# Side-chain choices for a minibinder against a Pantoea LexA family regulator

How can a small helical protein cover a patch of aliphatic and aromatic side chains while also satisfying the polar backbone of the neighboring loops? That is the problem posed by this site on a LexA family transcriptional regulator from Pantoea. Every structure and binding outcome described here is computed, not measured.

Target sequence: MSKYLTQCQSEVLQFISSQIAENGIAPTYTEIGKHFGYCASNAYLHVDVLVRKGHIHRVKGISRGITLTDTAAVEMPDINDSEYWYEGVFKPQLYQRDVVDAIKSAGMKVKEFA

Starting binder, 68 residues: SGREEREFMEVARVFQESINYIKRTGDVSEATRERGKNRLRRAAKGASEAARELARAFMKLLDILITN

Predicted starting complex, target first:
Amino acid sequence: MSKYLTQCQSEVLQFISSQIAENGIAPTYTEIGKHFGYCASNAYLHVDVLVRKGHIHRVKGISRGITLTDTAAVEMPDINDSEYWYEGVFKPQLYQRDVVDAIKSAGMKVKEFA
Amino acid sequence: SGREEREFMEVARVFQESINYIKRTGDVSEATRERGKNRLRRAAKGASEAARELARAFMKLLDILITN
Repeated sequence: MSKYLTQCQSEVLQFISSQIAENGIAPTYTEIGKHFGYCASNAYLHVDVLVRKGHIHRVKGISRGITLTDTAAVEMPDINDSEYWYEGVFKPQLYQRDVVDAIKSAGMKVKEFA
Repeated sequence: SGREEREFMEVARVFQESINYIKRTGDVSEATRERGKNRLRRAAKGASEAARELARAFMKLLDILITN
């Protein structure tokens, strides 16, 4: 199976991503279909392609059981690592540095920092 | 404490969702950054000072992201 997405598949993924970001919960198949002008069965098929291509995970039997695959996620530094704490006080500048490094390692860019 | 750990994990989860959205879509608009910041503020509301400091650091990170 091809790993890249067609335009239609990308648009479905973008909608799912935006709904989770805006609402904190995944859309239903009915909501996906309503957005794109097709039935829930057709929405299910589009979501199934995204699952097979590794862009989302689906929990059977759970309403709003669509989640985004963590493989695209930035790998966050372990916040409980003792290097981020001094006498029980969190040191956000040190953690922020390591998070920036993680973001860059995932292929994103940041503004030059003064 | 276990409560502080849960607070940090919730703040990190909210930030990770915003970063993942930006990575998938390339959308670094002001609206997207502000939405992420508002979610961070809510996640840290009523939390320990350490969790609030983490949220503030993440809000700063959302402001420095750029498109490829």

The binder meets the target through helix 1, helix 3 and its terminal loop. Each variant is compared with the working design, the best so far, and its substitutions are carried forward only if it comes out ahead.

## Alanine 50 to isoleucine, glutamate 53 to histidine

Q: What follows from adding bulk and removing an acid on helix 3?

A: Predicted binding is about the same. Originally, binder Ala50 has no steady contact and Glu53 rests against target Pro92. The variant cannot be placed reliably, so its contacts offer no explanation.

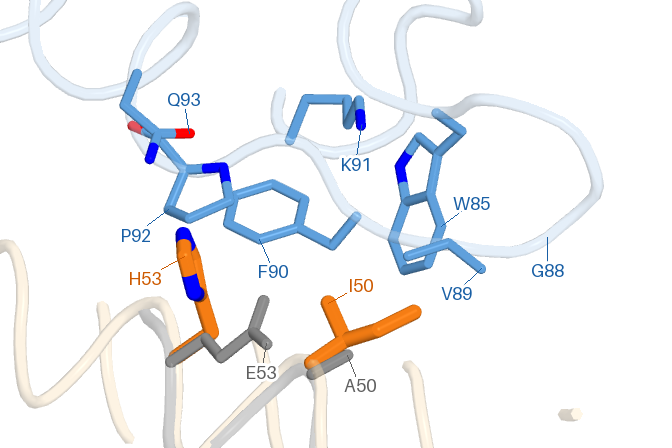
Alanine 50 to isoleucine and glutamate 53 to histidine, overlaid on the earlier pose near target Phe90 and Pro92, with old side chains gray, new ones orange and target residues blue. These views use one predicted model apiece and draw its polar contacts as dashes; the text goes by what most predictions agree on, which may be fewer bonds.

## Asparagine 20 to serine, lysine 23 to glutamine

Q: How do shorter polar side chains fare on helix 1?

A: The calculation shows no clear preference. Binder Ser20 loses the contact with target Ala73. Gln23 keeps target Met108 and the hydrogen bond to the Ala72 backbone, but releases Ala106. The pose shifts and binder Thr25 meets target Leu5, possibly offsetting these losses.

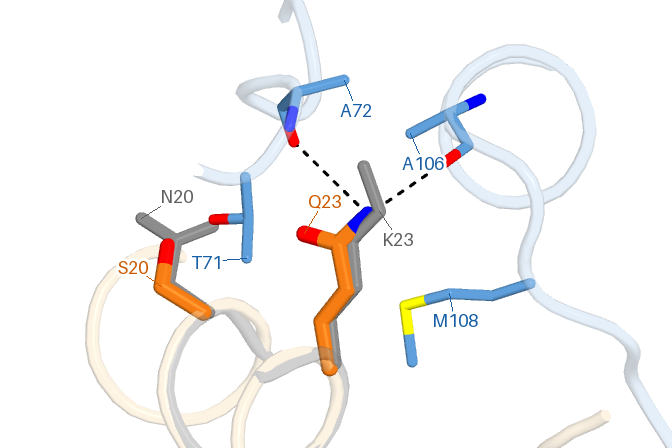
Asparagine 20 to serine and lysine 23 to glutamine, with target Ala72, Ala106 and Met108.

## Asparagine 68 to aspartate

Q: What does an acidic side chain do at the binder's tip?

A: It leaves predicted binding essentially unchanged. A hydrogen bond to the backbone of target Gly107 gives way to a salt bridge with target Lys109, plausibly an even trade.

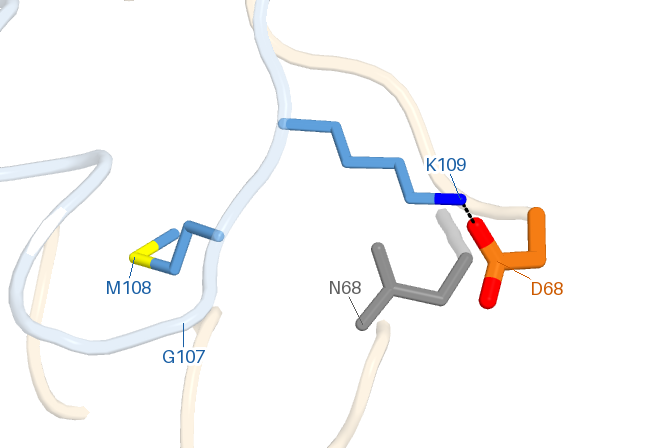
Asparagine 68 to aspartate, with target Gly107 and Lys109.

## Arginine 35 to lysine, leucine 54 to isoleucine

Q: Do conservative substitutions on helices 2 and 3 matter?

A: This pair comes out level in the prediction. Beforehand, binder Arg35 has no steady target partner and Leu54 lies against target Phe90. The new pose is too uncertain to show whether isoleucine does likewise.

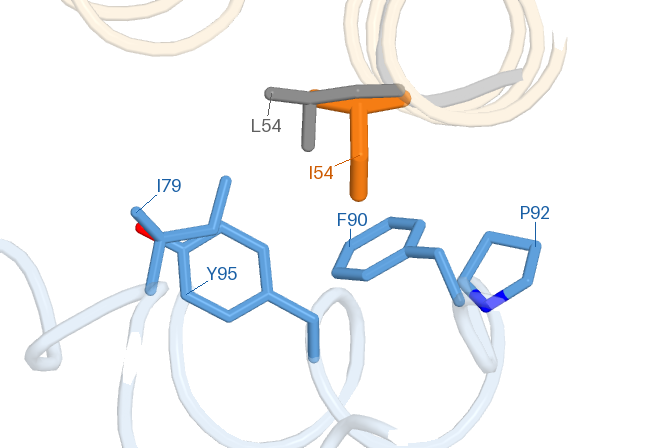
Leucine 54 to isoleucine, overlaid on the earlier pose near target Ile79, Phe90 and Tyr95.

## Glutamate 5 to arginine, lysine 60 to glutamate

Q: What happens when helices 1 and 3 each have a charge reversed?

A: Predicted binding is stronger, and both substitutions enter the working design. Binder Arg5 preserves the hydrogen bond to target Asn80 and adds contact with Trp85, whose aromatic ring may suit a flat, cationic group. Binder Glu60 loses lysine's contact with target Phe113. Neither substitution can be credited alone.

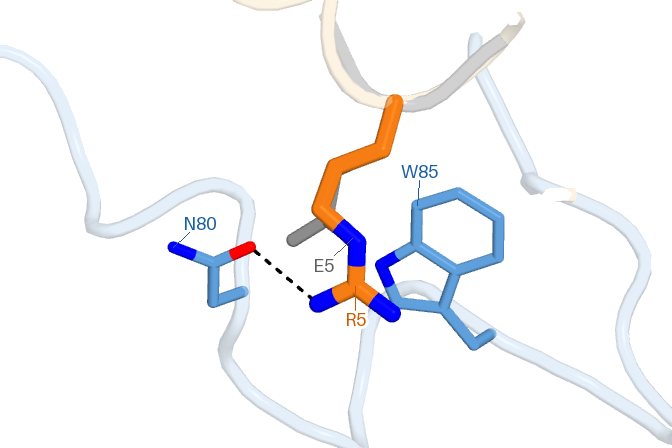
Glutamate 5 to arginine, with target Asn80 and Trp85.

## Leucine 54 to valine, isoleucine 66 to glutamate

Q: How does a smaller helix 3 residue combine with an acid in the terminal loop?

A: The pair is disfavored by the calculation. Binder Val54 still reaches target Phe90. Glu66 retains the backbone pairing with target Lys109 but loses Val110. Reduced nonpolar coverage at either position may be the cost.

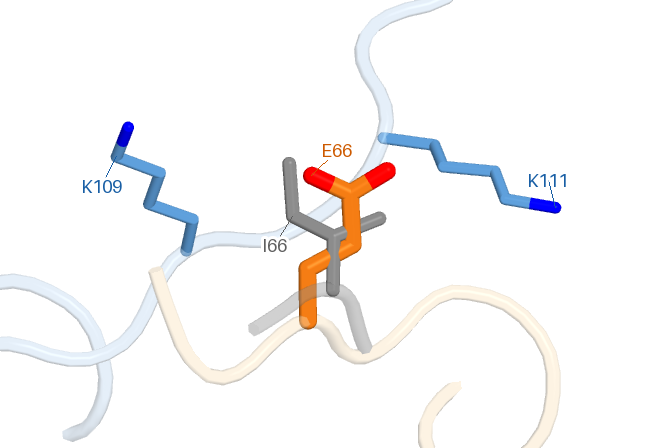
Isoleucine 66 to glutamate, with target Lys109 and Lys111.

## Asparagine 20 to tyrosine

Q: Which suits this helix 1 position, an amide or an aromatic ring?

A: Tyrosine comes out behind in the prediction. Both touch target Ala73, but only asparagine hydrogen-bonds to the Val74 backbone in these models. That loss, or the ring's bulk, may outweigh a new contact between binder Leu65 and target Ile103.

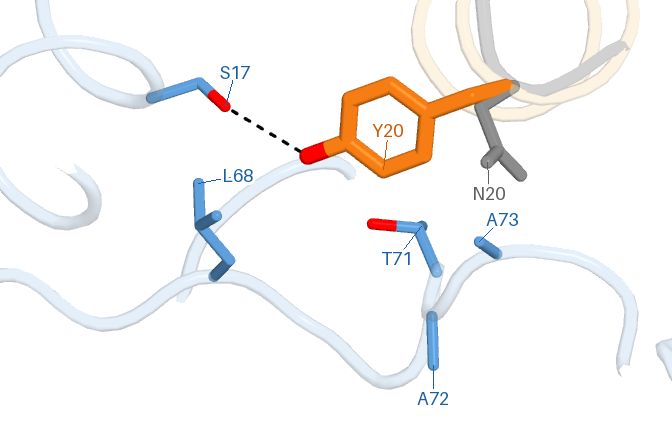
Asparagine 20 to tyrosine, with target Thr71, Ala72 and Ala73.

## Phenylalanine 8 to tryptophan, glutamine 16 to isoleucine

Q: What do a larger ring and a branched hydrocarbon bring to helix 1?

A: They weaken predicted binding. In the working design, Phe8 sits against target Ile79, Trp85 and Phe90, while Gln16 touches target Met76 and hydrogen-bonds to the Val74 backbone. Isoleucine cannot make that bond and tryptophan may crowd its neighbors, but without a reliable new pose the cause stays open.

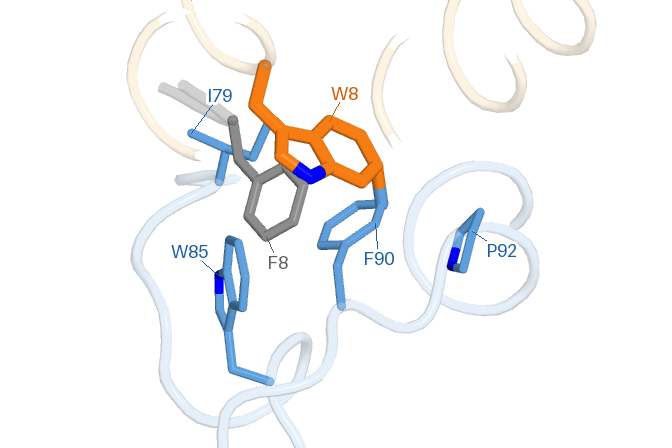
Phenylalanine 8 to tryptophan, with target Ile79, Trp85 and Phe90.

## Glutamine 16 to phenylalanine, isoleucine 66 to lysine

Q: What if helix 1 gains nonpolar surface while the terminal loop gains charge?

A: The prediction is roughly a tie. Binder Phe16 trades the hydrogen bond for broad contact with target Val74 through Pro77 and Val99. Binder Lys66 loses isoleucine's hold on target Lys109 through Lys111, and binder Phe15 leaves target Met76. Gains and losses may cancel.

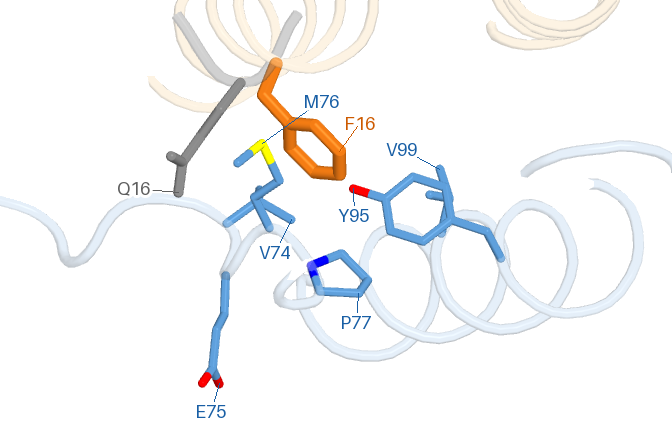
Glutamine 16 to phenylalanine, with target Val74, Met76 and Val99.

## Leucine 61 to isoleucine

Q: Does moving a side-chain branch on helix 3 make a difference?

A: Predicted binding is much stronger, and Ile61 joins the working design. Where leucine touches only target Val100, isoleucine meets Gln96, Val99 and Val100. Branching nearer the backbone appears to fit this target helix better at the same volume.

The effects spread: binder Lys23, Glu53 and Leu54 gain target Val74, Pro92 and Ile79, respectively, while binder Arg5, Phe15 and Gln16 give up some packing. The benefit may therefore be more than local.

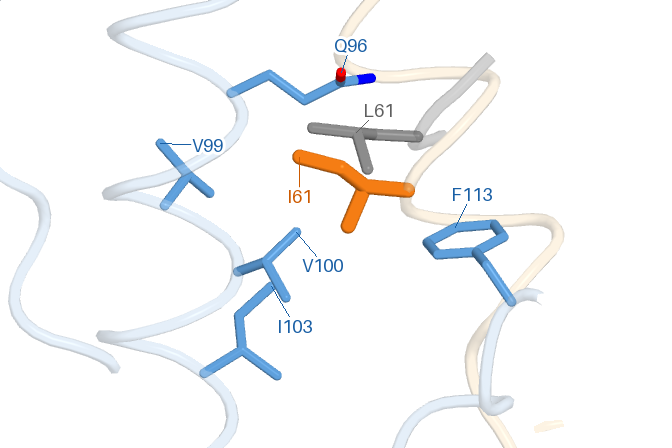
Leucine 61 to isoleucine, with target Gln96, Val99 and Val100.

## Phenylalanine 8 to leucine, glutamine 16 to glutamate

Q: How does helix 1 respond to losing a ring and gaining an acid?

A: Predicted binding holds about steady. Binder Leu8 keeps target Trp85 and Phe90 but loses Ile79. Binder Glu16 exchanges the hydrogen bond to target Val74 for contact with Met76. Neither original side chain seems indispensable.

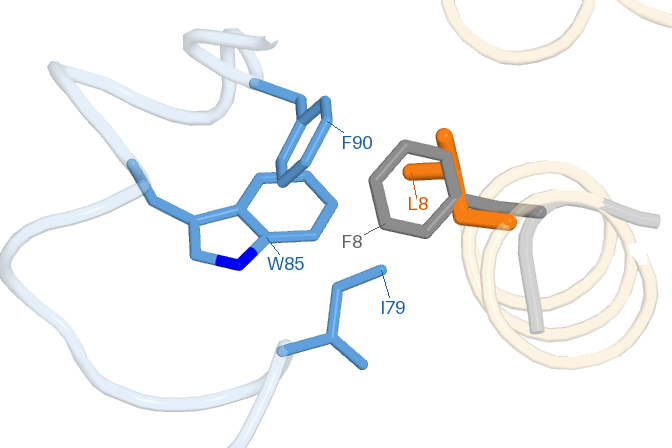
Phenylalanine 8 to leucine, with target Ile79, Trp85 and Phe90.

## Aspartate 63 to glutamate, leucine 65 to aspartate

Q: What is the effect of these acids where helix 3 meets the terminal loop?

A: The variant falls far behind in the prediction. Binder Glu63 loses a backbone hydrogen bond to target Lys111. Binder Asp65 abandons leucine's contact with target Met108 and only grazes Lys109 through Lys111 as the pose shifts. Putting charge at a nonpolar contact is a likely cause, though it is not tested alone.

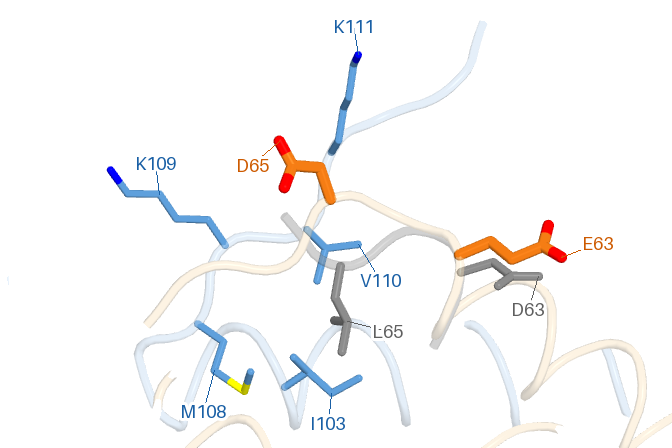
Aspartate 63 to glutamate and leucine 65 to aspartate, with target Met108 through Lys111.

## Isoleucine 19 to tryptophan

Q: How does a large ring compare with a compact hydrocarbon here on helix 1?

A: It is strongly disfavored by the calculation. Binder Ile19 nestles among target Val74, Ile103 and Met108; tryptophan keeps only Ile103 and meets Glu75 and Met76 instead. Binder Gln16 also loses its hydrogen bond to target Val74, and binder Lys23 leaves target Met108. The ring is probably too large for isoleucine's space.

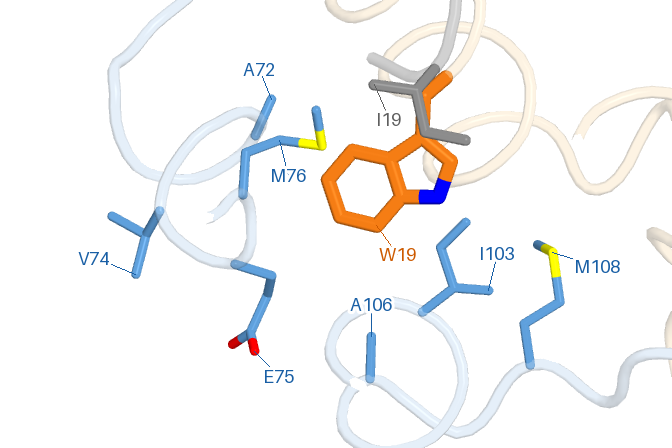
Isoleucine 19 to tryptophan, with target Val74, Met76, Ile103 and Met108.

## Arginine 24 to alanine, alanine 57 to isoleucine

Q: What comes of removing bulk from helix 1 and adding it to helix 3?

A: Predicted binding hardly moves. Binder Ala24 loses target Leu68 and only brushes His55. Binder Ile57 adds target Pro92 and still touches Gln96, but lacks alanine's backbone hydrogen bond to it, so the extra packing may merely compensate.

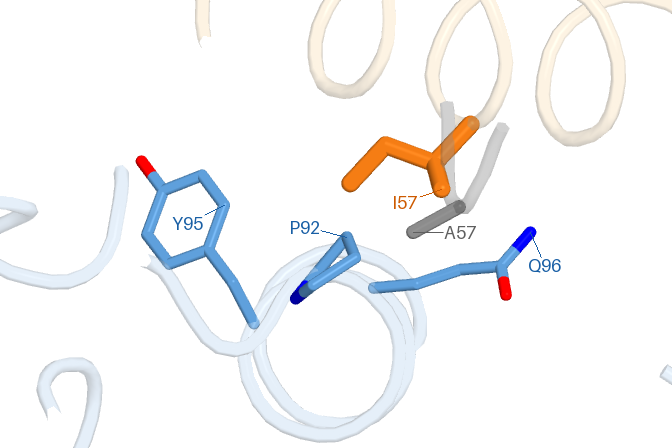
Alanine 57 to isoleucine, with target Pro92 and Gln96.

## Isoleucine 19 to alanine, isoleucine 64 to serine

Q: What happens when isoleucines on helices 1 and 3 are trimmed?

A: Predicted binding is weaker. Binder Ala19 loses target Ile103 and scarcely reaches Val74 and Met108. Binder Ser64 keeps its backbone pairing with target Lys111 but loses Val110 and Phe113. Lost hydrophobic packing at one or both sites is the likely reason.

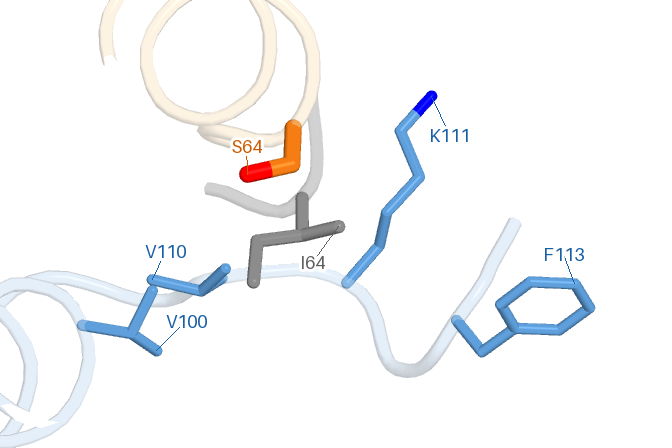
Isoleucine 64 to serine, with target Val110, Lys111 and Phe113.

## Glutamate 53 to phenylalanine, threonine 67 to aspartate

Q: Do a ring on helix 3 and an acid in the terminal loop change the balance?

A: The calculation rates the designs about equally. Binder Phe53 touches target Pro92 as glutamate does, and binder position 67 still only skims target Lys109. Neither finds a new partner.

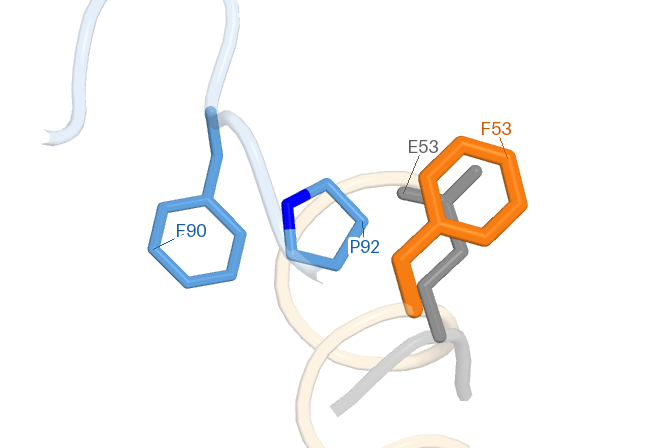
Glutamate 53 to phenylalanine, with target Phe90 and Pro92.

## Arginine 24 to lysine, alanine 57 to leucine

Q: How do lysine and leucine fare at these helix 1 and helix 3 positions?

A: They come out behind in the prediction. Binder Lys24 loses target Leu68. Binder Leu57 adds target Phe90 and Pro92 but loses the backbone hydrogen bond to Gln96. The alanine and isoleucine pair tolerates similar losses, so contacts alone do not explain this result.

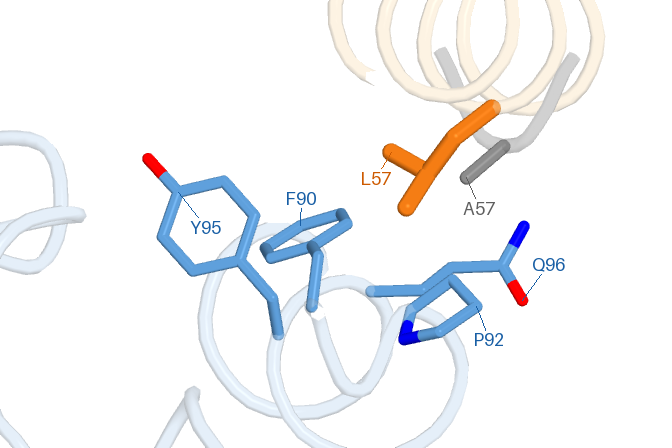
Alanine 57 to leucine, with target Phe90, Pro92 and Gln96.

## Phenylalanine 8 to glutamate, arginine 24 to serine

Q: What if helix 1 sheds bulk and becomes more negative?

A: The variant is favored by the calculation and becomes the working design. Binder Glu8 keeps target Trp85 but loses Ile79 and Phe90, and binder Ser24 releases target Leu68. Meanwhile, binder Ala50 settles against target Trp85 and Phe90, and binder Arg5 swaps its hydrogen bond to target Asn80 for contact with Trp85. Removing the ring may let helix 3 approach, but neither substitution is isolated.

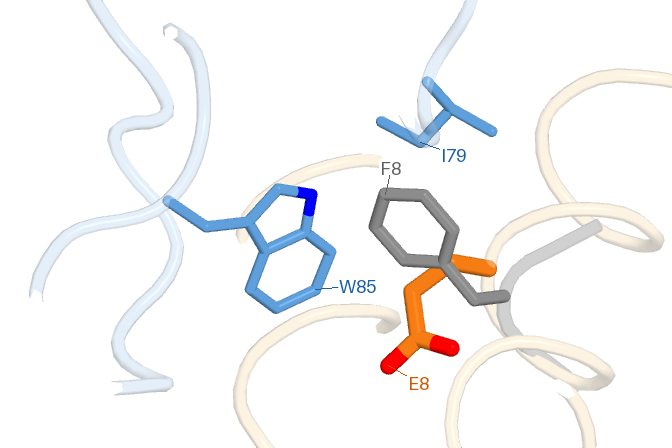
Phenylalanine 8 to glutamate, with target Ile79 and Trp85.

## Leucine 54 to tryptophan

Q: What does a large ring on helix 3 do beside the target's aromatic residues?

A: Predicted binding is much weaker. Like leucine, binder Trp54 touches target Ile79, Phe90 and Tyr95. Despite some gains elsewhere, binder Glu8 and Ala50 lose target Trp85, and binder Ile19 loses target Met108. The added bulk may disturb how both helices sit.

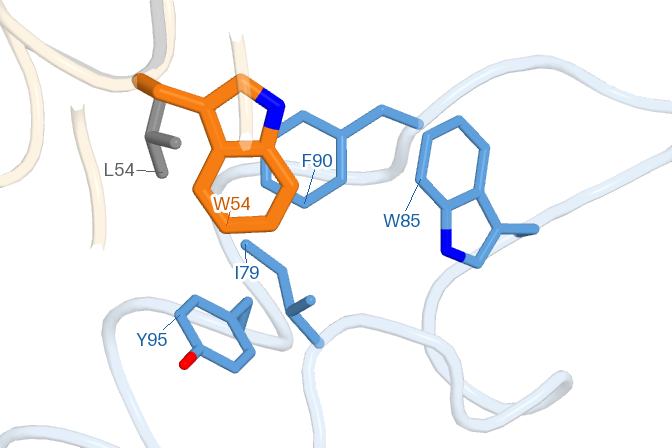
Leucine 54 to tryptophan, with target Ile79, Trp85, Phe90 and Tyr95.

## What this target wants from a binder

The best design overall combines glutamate 5 to arginine, phenylalanine 8 to glutamate, arginine 24 to serine, lysine 60 to glutamate and leucine 61 to isoleucine. It comes out far ahead of the start in the prediction, with a confidently modelled interface.

Final sequence: SGRERREEMEVARVFQESINYIKSTGDVSEATRERGKNRLRRAAKGASEAARELARAFMEILDILITN

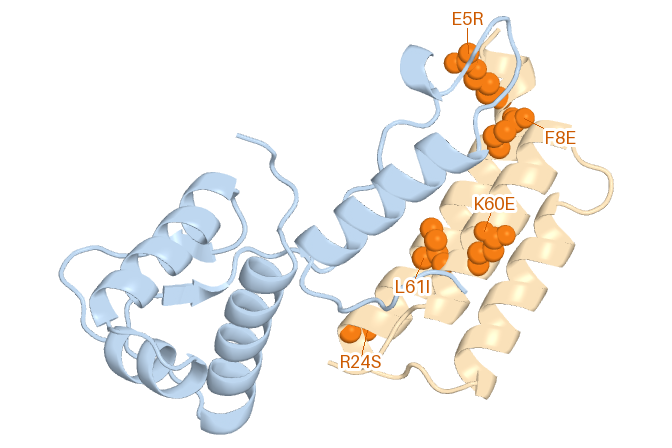
The final complex, with the target pale blue, the binder pale orange and side chains that differ from the start as orange spheres.

The predictions favor a nonpolar core of closely fitting side chains: isoleucine at binder position 61 against target Val99 and Val100, isoleucine at 19 among target Val74, Ile103 and Met108, and leucine at 54 beside target Ile79, Phe90 and Tyr95. Binder Phe15 and Phe58 complete this core in the model but are untested. Near the binder's end, hydrophobic Ile64, Leu65 and Ile66 are favored, with the two isoleucines also pairing backbone to backbone with target Lys111 and Lys109.

At the rim, the predictions favor polar residues. Binder Gln16 and Asn20 offer amides to the target's Val74 backbone, although position 16 accepts alternatives. Binder Arg5 and Glu8, each favored as part of a pair, lie against target Trp85.

The calculations argue against tryptophan at binder positions 19 and 54 and tyrosine at 20. On the evidence of paired substitutions, they also argue against trimming 19 and 64 together or placing an acid at 65. At this site, shape appears to count for more than added bulk.